# Side-chain changes in a minibinder against an McjB C-terminal domain protein

The target was a microcin J25-processing protein McjB C-terminal domain-containing protein from Sphingomonadaceae.

Target sequence: MEQPGQSVHARVRDILEVLTLLVTARIIVRRTGVRGVADEVRRVRAANPRPPAEDLDLLVQRFHASRSMIPLAAKCLPDTLAFVRYVARRGHFPHVVFGVVPMPFAAHCWSQSGDRILNDAVGHTRAFAPILVL

Starting minibinder sequence: RNIEYEFFSSRKDAEEEFKRKLRELGFSEDAVVPTEPFPFGGDPDIILQAWIVFDENGNIRLVLVHDIRRDEFIVIKL

This is the structural model for those sequences.
Amino acid sequence: MEQPGQSVHARVRDILEVLTLLVTARIIVRRTGVRGVADEVRRVRAANPRPPAEDLDLLVQRFHASRSMIPLAAKCLPDTLAFVRYVARRGHFPHVVFGVVPMPFAAHCWSQSGDRILNDAVGHTRAFAPILVL
Amino acid sequence: RNIEYEFFSSRKDAEEEFKRKLRELGFSEDAVVPTEPFPFGGDPDIILQAWIVFDENGNIRLVLVHDIRRDEFIVIKL
């Protein structure tokens, strides 16, 4: 009872948390665009973070598993912000990177820790030249 | 980190800063490459336009970004 109930509640709690983070990130992005994301990333980084209790790779897997249960279309800016807020609550502060490609001109964003891309499609991200790092 | 950026709510202020940095870096206005408006990551809620300066090696050195729907600007120096 306790073990299955804890597993269901923990997974349900993760899904609900990620949903909340996605919805609030979409509101931030819609109201304030790129500026709002930058302000929020700076705010969460400036907070007095708890020491990390969990490995970042595990958190990436948990976020993606929960995200996959949520029927909201992927949008790189709100999804990246939601991910960054999720891991910041657990003591990790990856960078948010904005990148561009010329001809045809396109822009994309993702999160990154050192040289590791954390929340984006691998092949497409490498073609983008970083122009802003938060 | 060598990337500098600043947000502006005024087009005039953003353009003044962009031109100031253009002169600082020694680029003429002829070096500026404009884009057409484009959706950020395919998201129609975020339509951007950019003005980009490349050095002789093809590296991006200066960017002015306009978030059209919010009328906000970013000047980025690399």
């Amino acid at each position: 009872m306790e073990q299955p109930g804890q597993s269901v509640h923990a997974r349900v709690r993760d899904i609900l948390e990620v949903l909340t983070l996605l919805v609030t990130a979409r509101i931030i992005v819609r109201r304030t665009g790129v500026r709002g994301v930058a302000d929020e990333v700076r705010r969460v980084r400036a907070a007095n973070p708890r020491p990390p209790a969990e490995d970042l790779d595990l958190l990436v897997q948990r976020f993606h598993a929960s995200r996959s249960m949520i029927p909201l279309a992927a949008k790189c800016l709100p999804d990246t912000l939601a991910f960054v807020r999720y891991v910041a609550r657990r003591g990790h502060f990856p960078h948010v990177v904005f990148g561009v490609v010329p001809m045809p001109f396109a822009a994309h964003c993702w999160s990154q820790s050192g040289d590791r891309i954390l929340n984006d499609a691998v092949g497409h991200t490498r073609a983008f030249a970083p122009i802003l790092v938060l | 980190r060598n990337i500098e950026y600043e947000f502006f709510s005024s087009r005039k202020d953003a353009e003044e800063e962009f031109k100031r940095k253009l002169r600082e870096l020694g680029f003429s206005e002829d070096a500026v490459v404009p884009t057409e408006p484009f959706p950020f990551g395919g998201d129609p809620d975020i339509i951007l336009q950019a003005w980009i300066v490349f050095d002789e090696n093809g590296n991006i050195r200066l960017v002015l970004v306009h978030d059209i729907r919010r009328d906000e600007f970013i000047v980025i120096k690399l």

All structures were computed rather than measured, as was every verdict on whether a change strengthened, weakened or maintained binding.

## The binder's central loop and first strand

The first candidate carried D43Q, and predicted affinity decreased relative to the template (the best design so far, here the starting sequence). In the binder's central loop, Asp43 had rested against the target's Lys75 and formed a salt bridge with it. Glutamine kept the contact but had no charge to pair with the lysine. That loss probably outweighed a new contact between binder Phe54 and target Pro102, and Asp43 stayed.

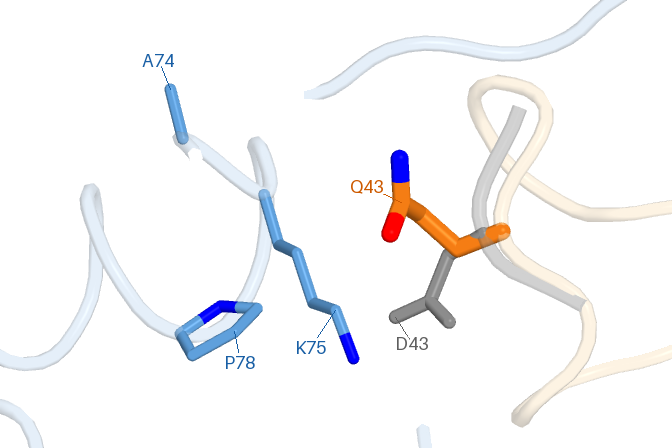
D43Q beside target Ala74, Lys75 and Pro78, with the old side chain in gray, the new one in orange and the target's residues in blue. These views use one predicted model apiece and draw its polar contacts as dashes; the discussion ignores those that don't recur across predictions.

F7Y, on the first strand, decreased predicted affinity sharply. The binder's Phe7 had lain across Val34, Arg35 and Ala38 of a target helix, whereas tyrosine reached only Arg35 and Ala38. The added hydroxyl needs both room and a hydrogen-bond partner, so it may have shifted the ring away from the nonpolar valine.

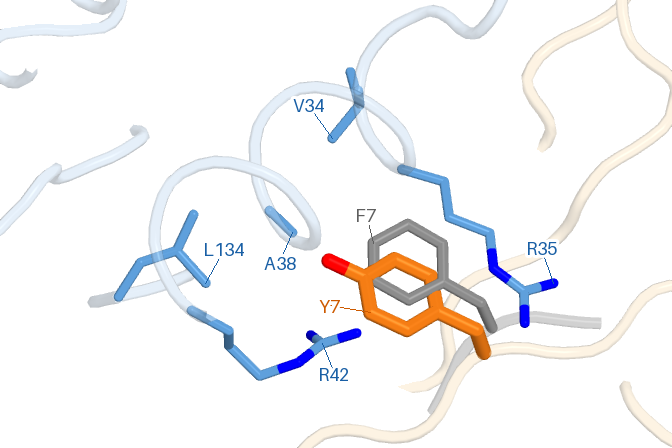
F7Y with target Val34, Arg35, Ala38, Arg42 and Leu134.

The same substitution in the central loop, F40Y, brought a large decrease in predicted affinity. Binder Phe40 sat in a pocket formed by the target's Cys76, Leu77, Phe98, Ala107, His108 and Cys109. Tyrosine kept all these neighbors and added hydrogen bonds to the backbone of His108 and Cys109, so the contacts alone did not explain the result. Possibly the cost of fitting the hydroxyl in and stripping away its water exceeded what those bonds returned.

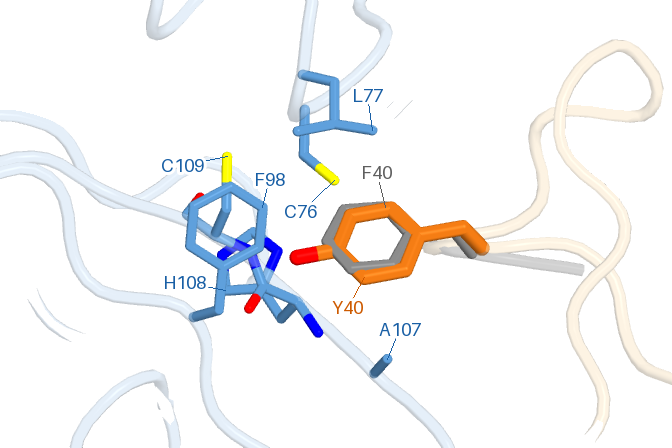
F40Y among target Cys76, Leu77, Phe98, Ala107, His108 and Cys109.

## Nonpolar contacts with the target's strands and helix

With I60M, predicted affinity was essentially unchanged. This binder loop residue traded its contact with the target's Ile131 for one with Val100, while binder Ile46 picked up target Leu77. One nonpolar contact apparently stood in for another, and the template kept isoleucine.

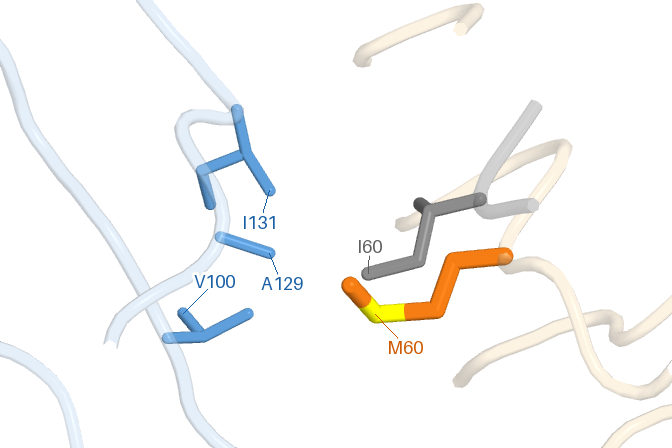
I60M near target Val100, Ala129 and Ile131.

I74Q caused a steep decrease in predicted affinity. Ile74, on the binder's fourth strand, had leaned against the target's Val34. The glutamine candidate could not be placed reliably on the target, so it offered no new contacts to interpret. A reasonable inference is that a polar amide was a poor partner for the valine's hydrocarbon surface.

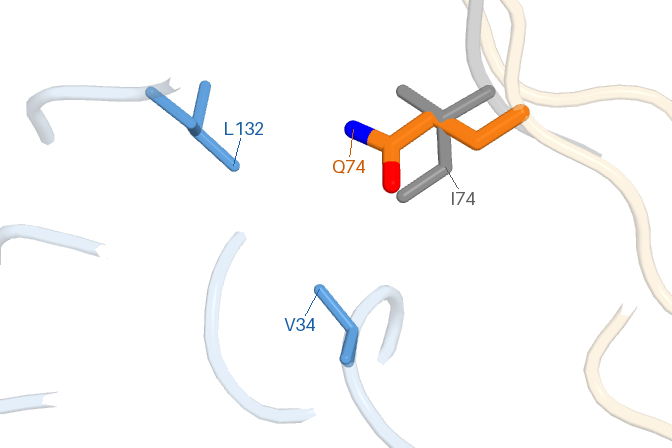
I74Q with target Val34 and Leu132.

Back on the first strand, F7D greatly decreased predicted affinity. This complex was also too uncertain to read in detail. Aspartate might seem a natural partner for the target's Arg35, but the binder's phenylalanine had covered target Val34 and Ala38 as well. A short, charged side chain probably could not replace that broad nonpolar cover.

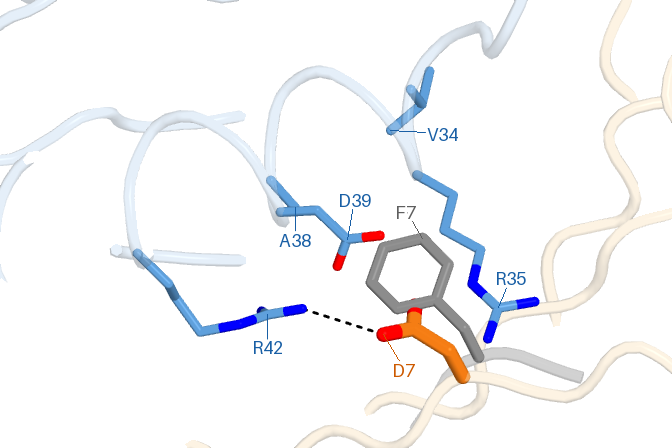
F7D with target Val34, Arg35, Ala38, Asp39 and Arg42.

## Around the target's Phe105 and Lys75 loops

The next candidate, F38Q, increased predicted affinity. In the binder's central loop, Phe38 had touched the target's Phe105, Ala106 and Ala107, and glutamine retained only Phe105. Elsewhere, binder Ile52 and Phe54 both came into contact with target Pro102. Removing the ring may have let the binder settle closer to that proline, which would explain a gain despite a smaller local footprint. This candidate became the template.

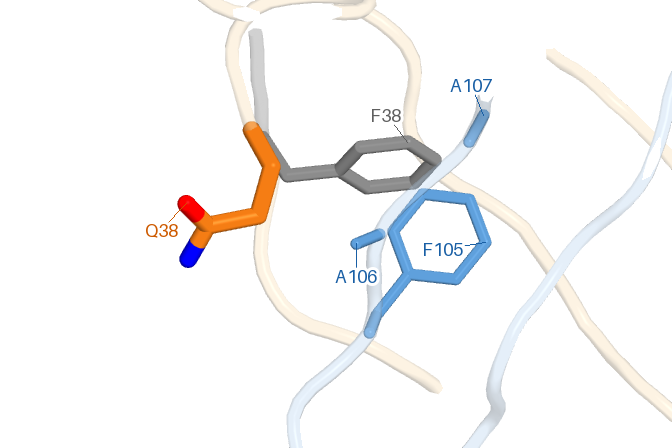
F38Q beside target Phe105, Ala106 and Ala107.

D45Y produced a large decrease in predicted affinity. Binder Asp45, another central-loop residue, had shared the target's Lys75 with binder Asp43, each forming a salt bridge. Tyrosine lost that pairing and found no lasting partner on the target. Together with D43Q, this suggested that negative charge near the lysine mattered at both positions.

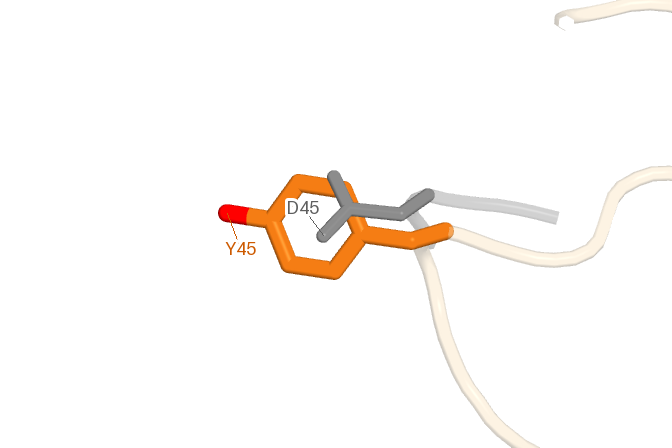
D45Y, with the old binder laid onto the new pose and no target residue near enough to be drawn.

V33K left predicted affinity about where it was. The binder's Val33, in a loop, had only grazed the target's Met103, and lysine made no persistent contact. There was apparently little to gain or lose at this edge of the interface, so valine remained.

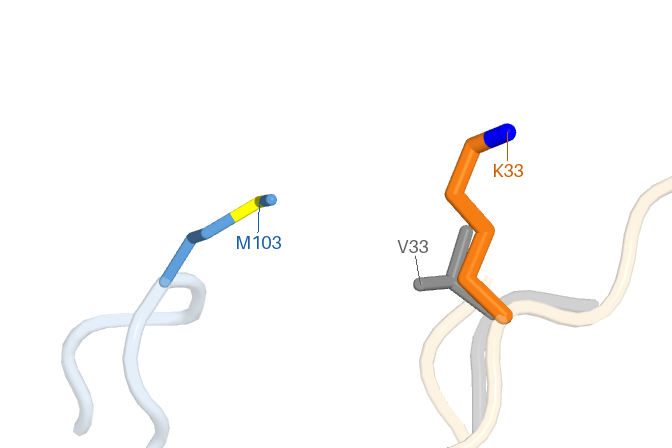
V33K near target Met103.

On the second strand, I52F gave an increase in predicted affinity. In the template, binder Ile52 touched the target's Pro102, while phenylalanine spanned Val100, Pro102 and Phe105. A flat ring suits such a patch of aliphatic and aromatic side chains, and the wider coverage was the likely benefit. Binder Tyr5 also gained a hydrogen bond to target Arg42, and binder Ile60 lost contact with target Ile131. The template now carried F38Q/I52F.

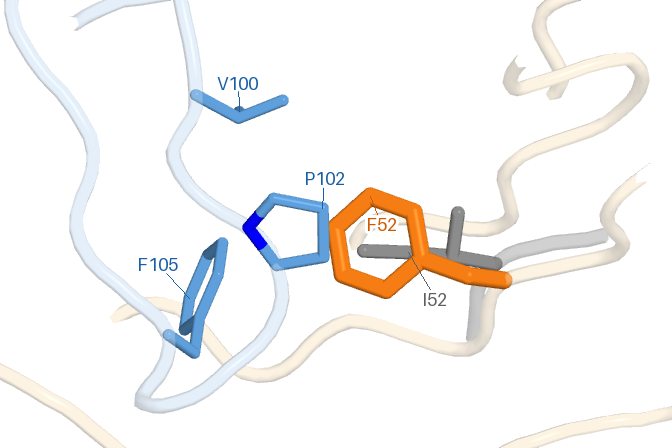
I52F with target Val100, Pro102 and Phe105.

## The Leu77 pocket and the neighboring helix

With F40L, predicted affinity increased. Binder Leu40 still met the target's Cys76, Leu77, Phe98, Ala107 and His108, but no longer reached Cys109. The hydrogen bond from binder Tyr5 to target Arg42 disappeared too, so added contacts could not account for the gain. Leucine may simply have fitted the pocket with less strain than a rigid ring while keeping it nonpolar. The change was carried forward, giving F38Q/F40L/I52F.

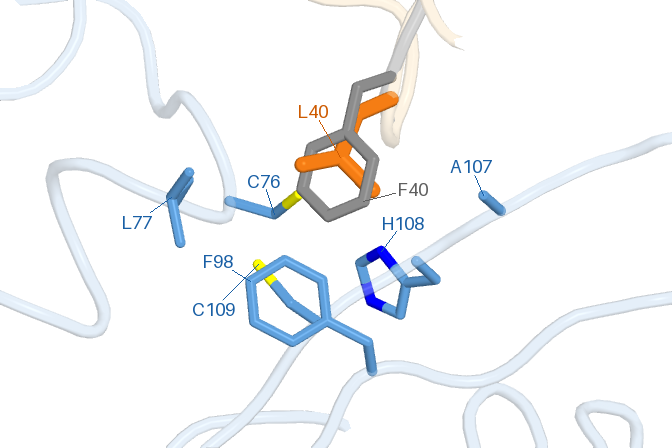
F40L among target Cys76, Leu77, Phe98, Ala107, His108 and Cys109.

F7W made no appreciable difference to predicted affinity. Tryptophan covered the target's Val34, Arg35 and Ala38 as phenylalanine had. Meanwhile, binder Ile74 switched from target Val34 to Leu132, and binder Ile46 gained target Leu77. Taken with the tyrosine and aspartate results, this suggested that position 7 tolerated extra bulk as long as a largely nonpolar ring still reached Val34. The template retained Phe7.

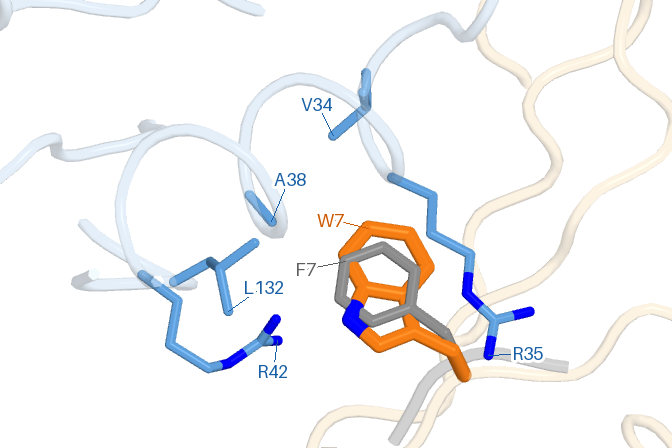
F7W with target Val34, Arg35, Ala38, Arg42 and Leu132.

L40W decreased predicted affinity. Tryptophan kept leucine's neighbors, added the target's Val34 and Cys109, and hydrogen-bonded to the backbone of target Ala107. Binder Tyr5 also engaged target Arg42. However, the backbone hydrogen bond between binder Gly41 and target Ala107 was lost, as were the salt bridge from binder Asp45 to target Lys75 and the contact of binder Val63 with target Ile131. The large ring seems to have made room for itself at the expense of the surrounding interface, and Leu40 stayed.

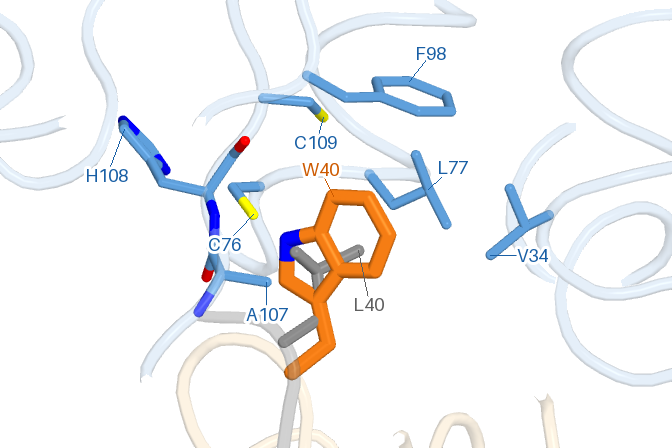
L40W among target Val34, Cys76, Leu77, Phe98, Ala107, His108 and Cys109.

## The target's Phe105 and C-terminal strand

Predicted affinity held steady with Q38S. Serine preserved the contact with the target's Phe105 and added a hydrogen bond to its backbone, while binder Ile60 lost touch with target Pro102. These effects may have offset each other, or both may have been minor. Glutamine was kept, although its amide did not appear essential.

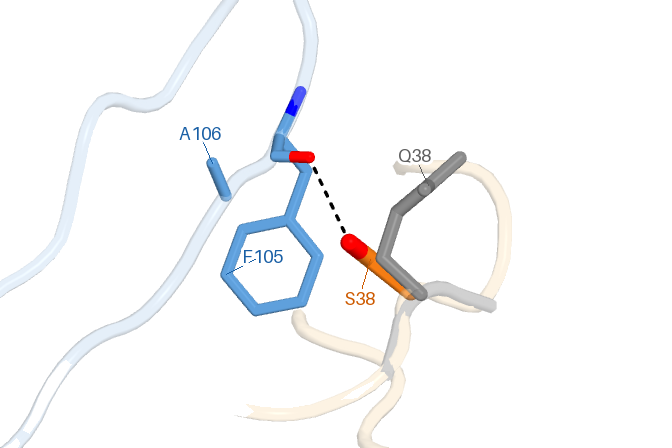
Q38S beside target Phe105 and Ala106.

L48I, on the binder's second strand, was neutral for predicted affinity. Leucine and isoleucine both rested against the target's Phe105, and nothing else in the contacts shifted. The site seemed indifferent to where the side chain branched, and the change was not adopted.

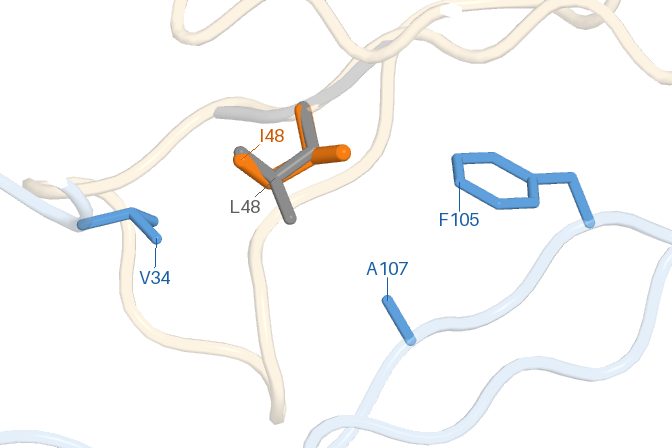
L48I with target Val34, Phe105 and Ala107.

On the fourth strand, I76W led to a large decrease in predicted affinity. Binder Ile76 had touched the target's Ile131. Tryptophan kept that contact, hydrogen-bonded to the same residue's backbone and reached target Leu132. Binder Tyr5 gained its hydrogen bond to target Arg42, while binder Ile60 lost target Pro102. These contacts did not explain so large a drop, though the bulky indole may have interfered with how closely the two surfaces could meet.

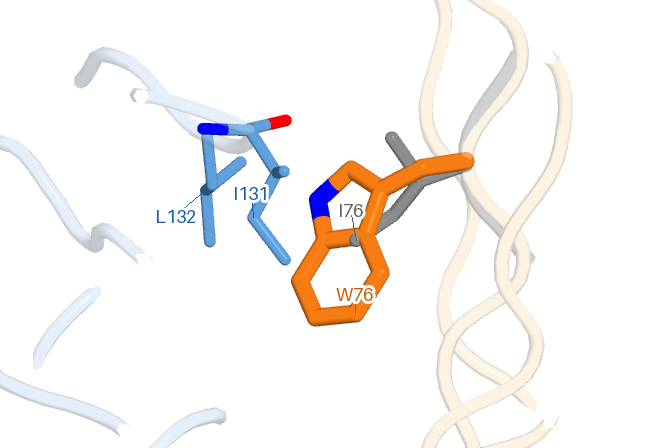
I76W beside target Ile131 and Leu132.

## The rim near target Arg35, Phe105 and Arg30

F8W had no clear effect on predicted affinity and was not retained. Both rings merely brushed the target's Arg35. Consecutive side chains on a strand point in opposite directions, which probably explains why binder position 8 took so little part in the interface beside the closely engaged Phe7.

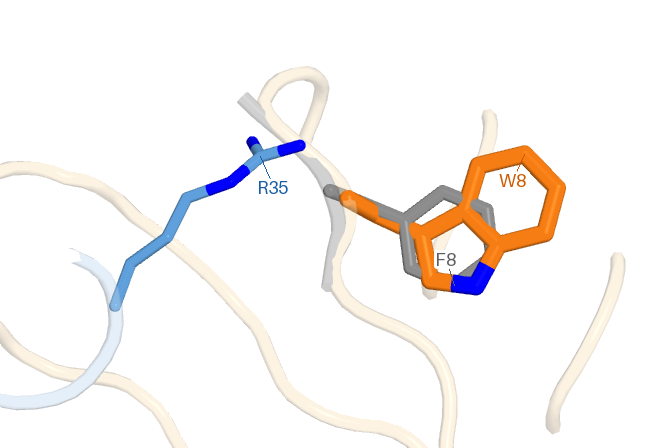
F8W near target Arg35.

The Q38K candidate roughly matched the template in predicted affinity. Like serine, lysine touched the target's Phe105 and hydrogen-bonded to its backbone, and again glutamine was kept. Since polar residues of such different length and charge fared alike, the earlier gain at binder position 38 probably came more from removing phenylalanine than from any specific interaction of its replacement.

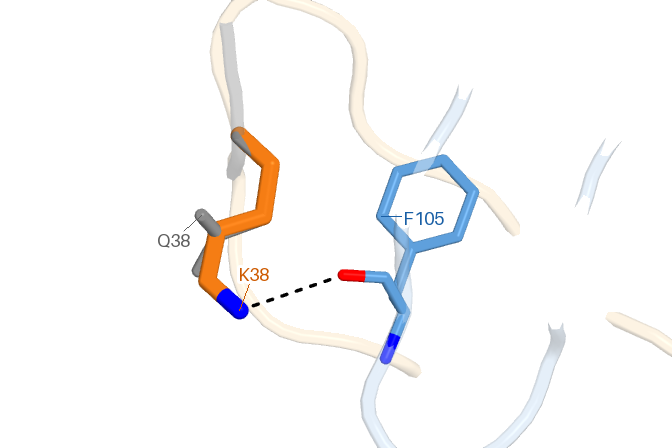
Q38K beside target Phe105.

After R70Y, predicted affinity remained much the same. In a binder loop, Arg70 had hydrogen-bonded to the backbone of the target's Arg30 and lain against Thr32 and Gly33. Tyrosine preserved these interactions, added a hydrogen bond to the backbone of target Val29, and made close contact with target Arg30 and Arg31. Binder Ile46 gained target Leu77, but binder Ile74 lost target Val34, which may have cancelled any benefit. Arg70 stayed in the template.

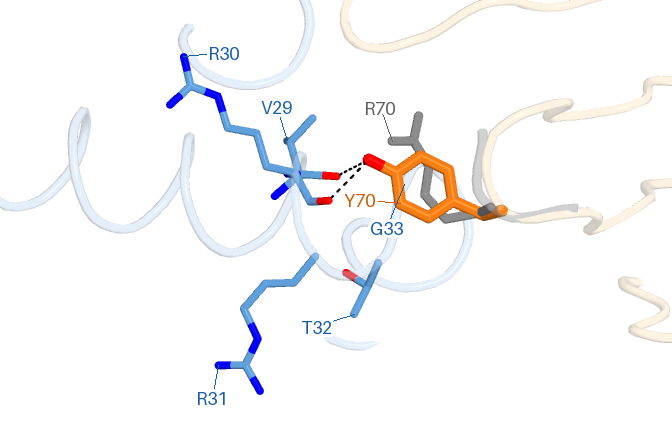
R70Y with target Val29, Arg30, Arg31, Thr32 and Gly33.

## The whole interface

The best design overall was F38Q/F40L/I52F, with a confidently modelled interface and a large increase in predicted affinity over the start.

Final sequence: RNIEYEFFSSRKDAEEEFKRKLRELGFSEDAVVPTEPQPLGGDPDIILQAWFVFDENGNIRLVLVHDIRRDEFIVIKL

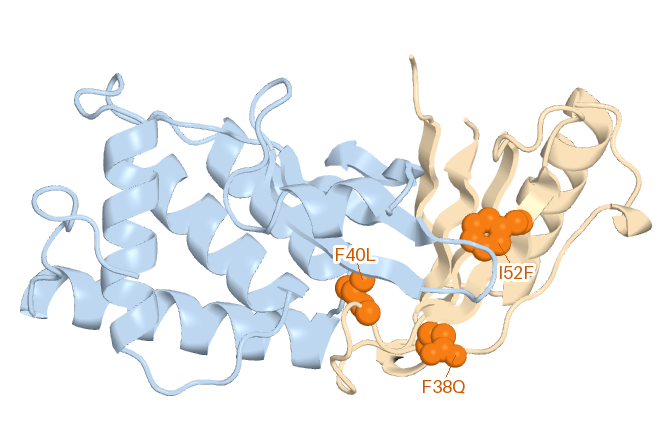
The final complex, with the target in pale blue, the binder in pale orange and the side chains changed by F38Q/F40L/I52F as orange spheres.

The predictions favored a binder with nonpolar side chains sized to each site. Binder position 40 did best with leucine in the pocket around target Leu77 and Phe98, alongside the backbone hydrogen bond from binder Gly41 to target Ala107. Position 52 preferred phenylalanine across target Val100, Pro102 and Phe105, and position 7 accepted phenylalanine or tryptophan over target Val34, Arg35 and Ala38. Isoleucine served well at positions 74 and 76, facing target Val34 and Ile131.

Among the polar positions, the predictions favored aspartate at binder positions 43 and 45 to pair with target Lys75, and glutamine, serine or lysine over phenylalanine at 38. Binder positions 8, 33, 48, 60 and 70 each tolerated the one alternative tried.

The changes to avoid, by these predictions, were tyrosine or aspartate at 7, aromatic rings at 40 (tyrosine was particularly costly), glutamine at 74, tryptophan at 76, and loss of the negative charge at 43 or 45. Extra hydrogen bonds and a wider footprint were unreliable guides on their own, so a new side chain was best judged together with what happened to the rest of the interface.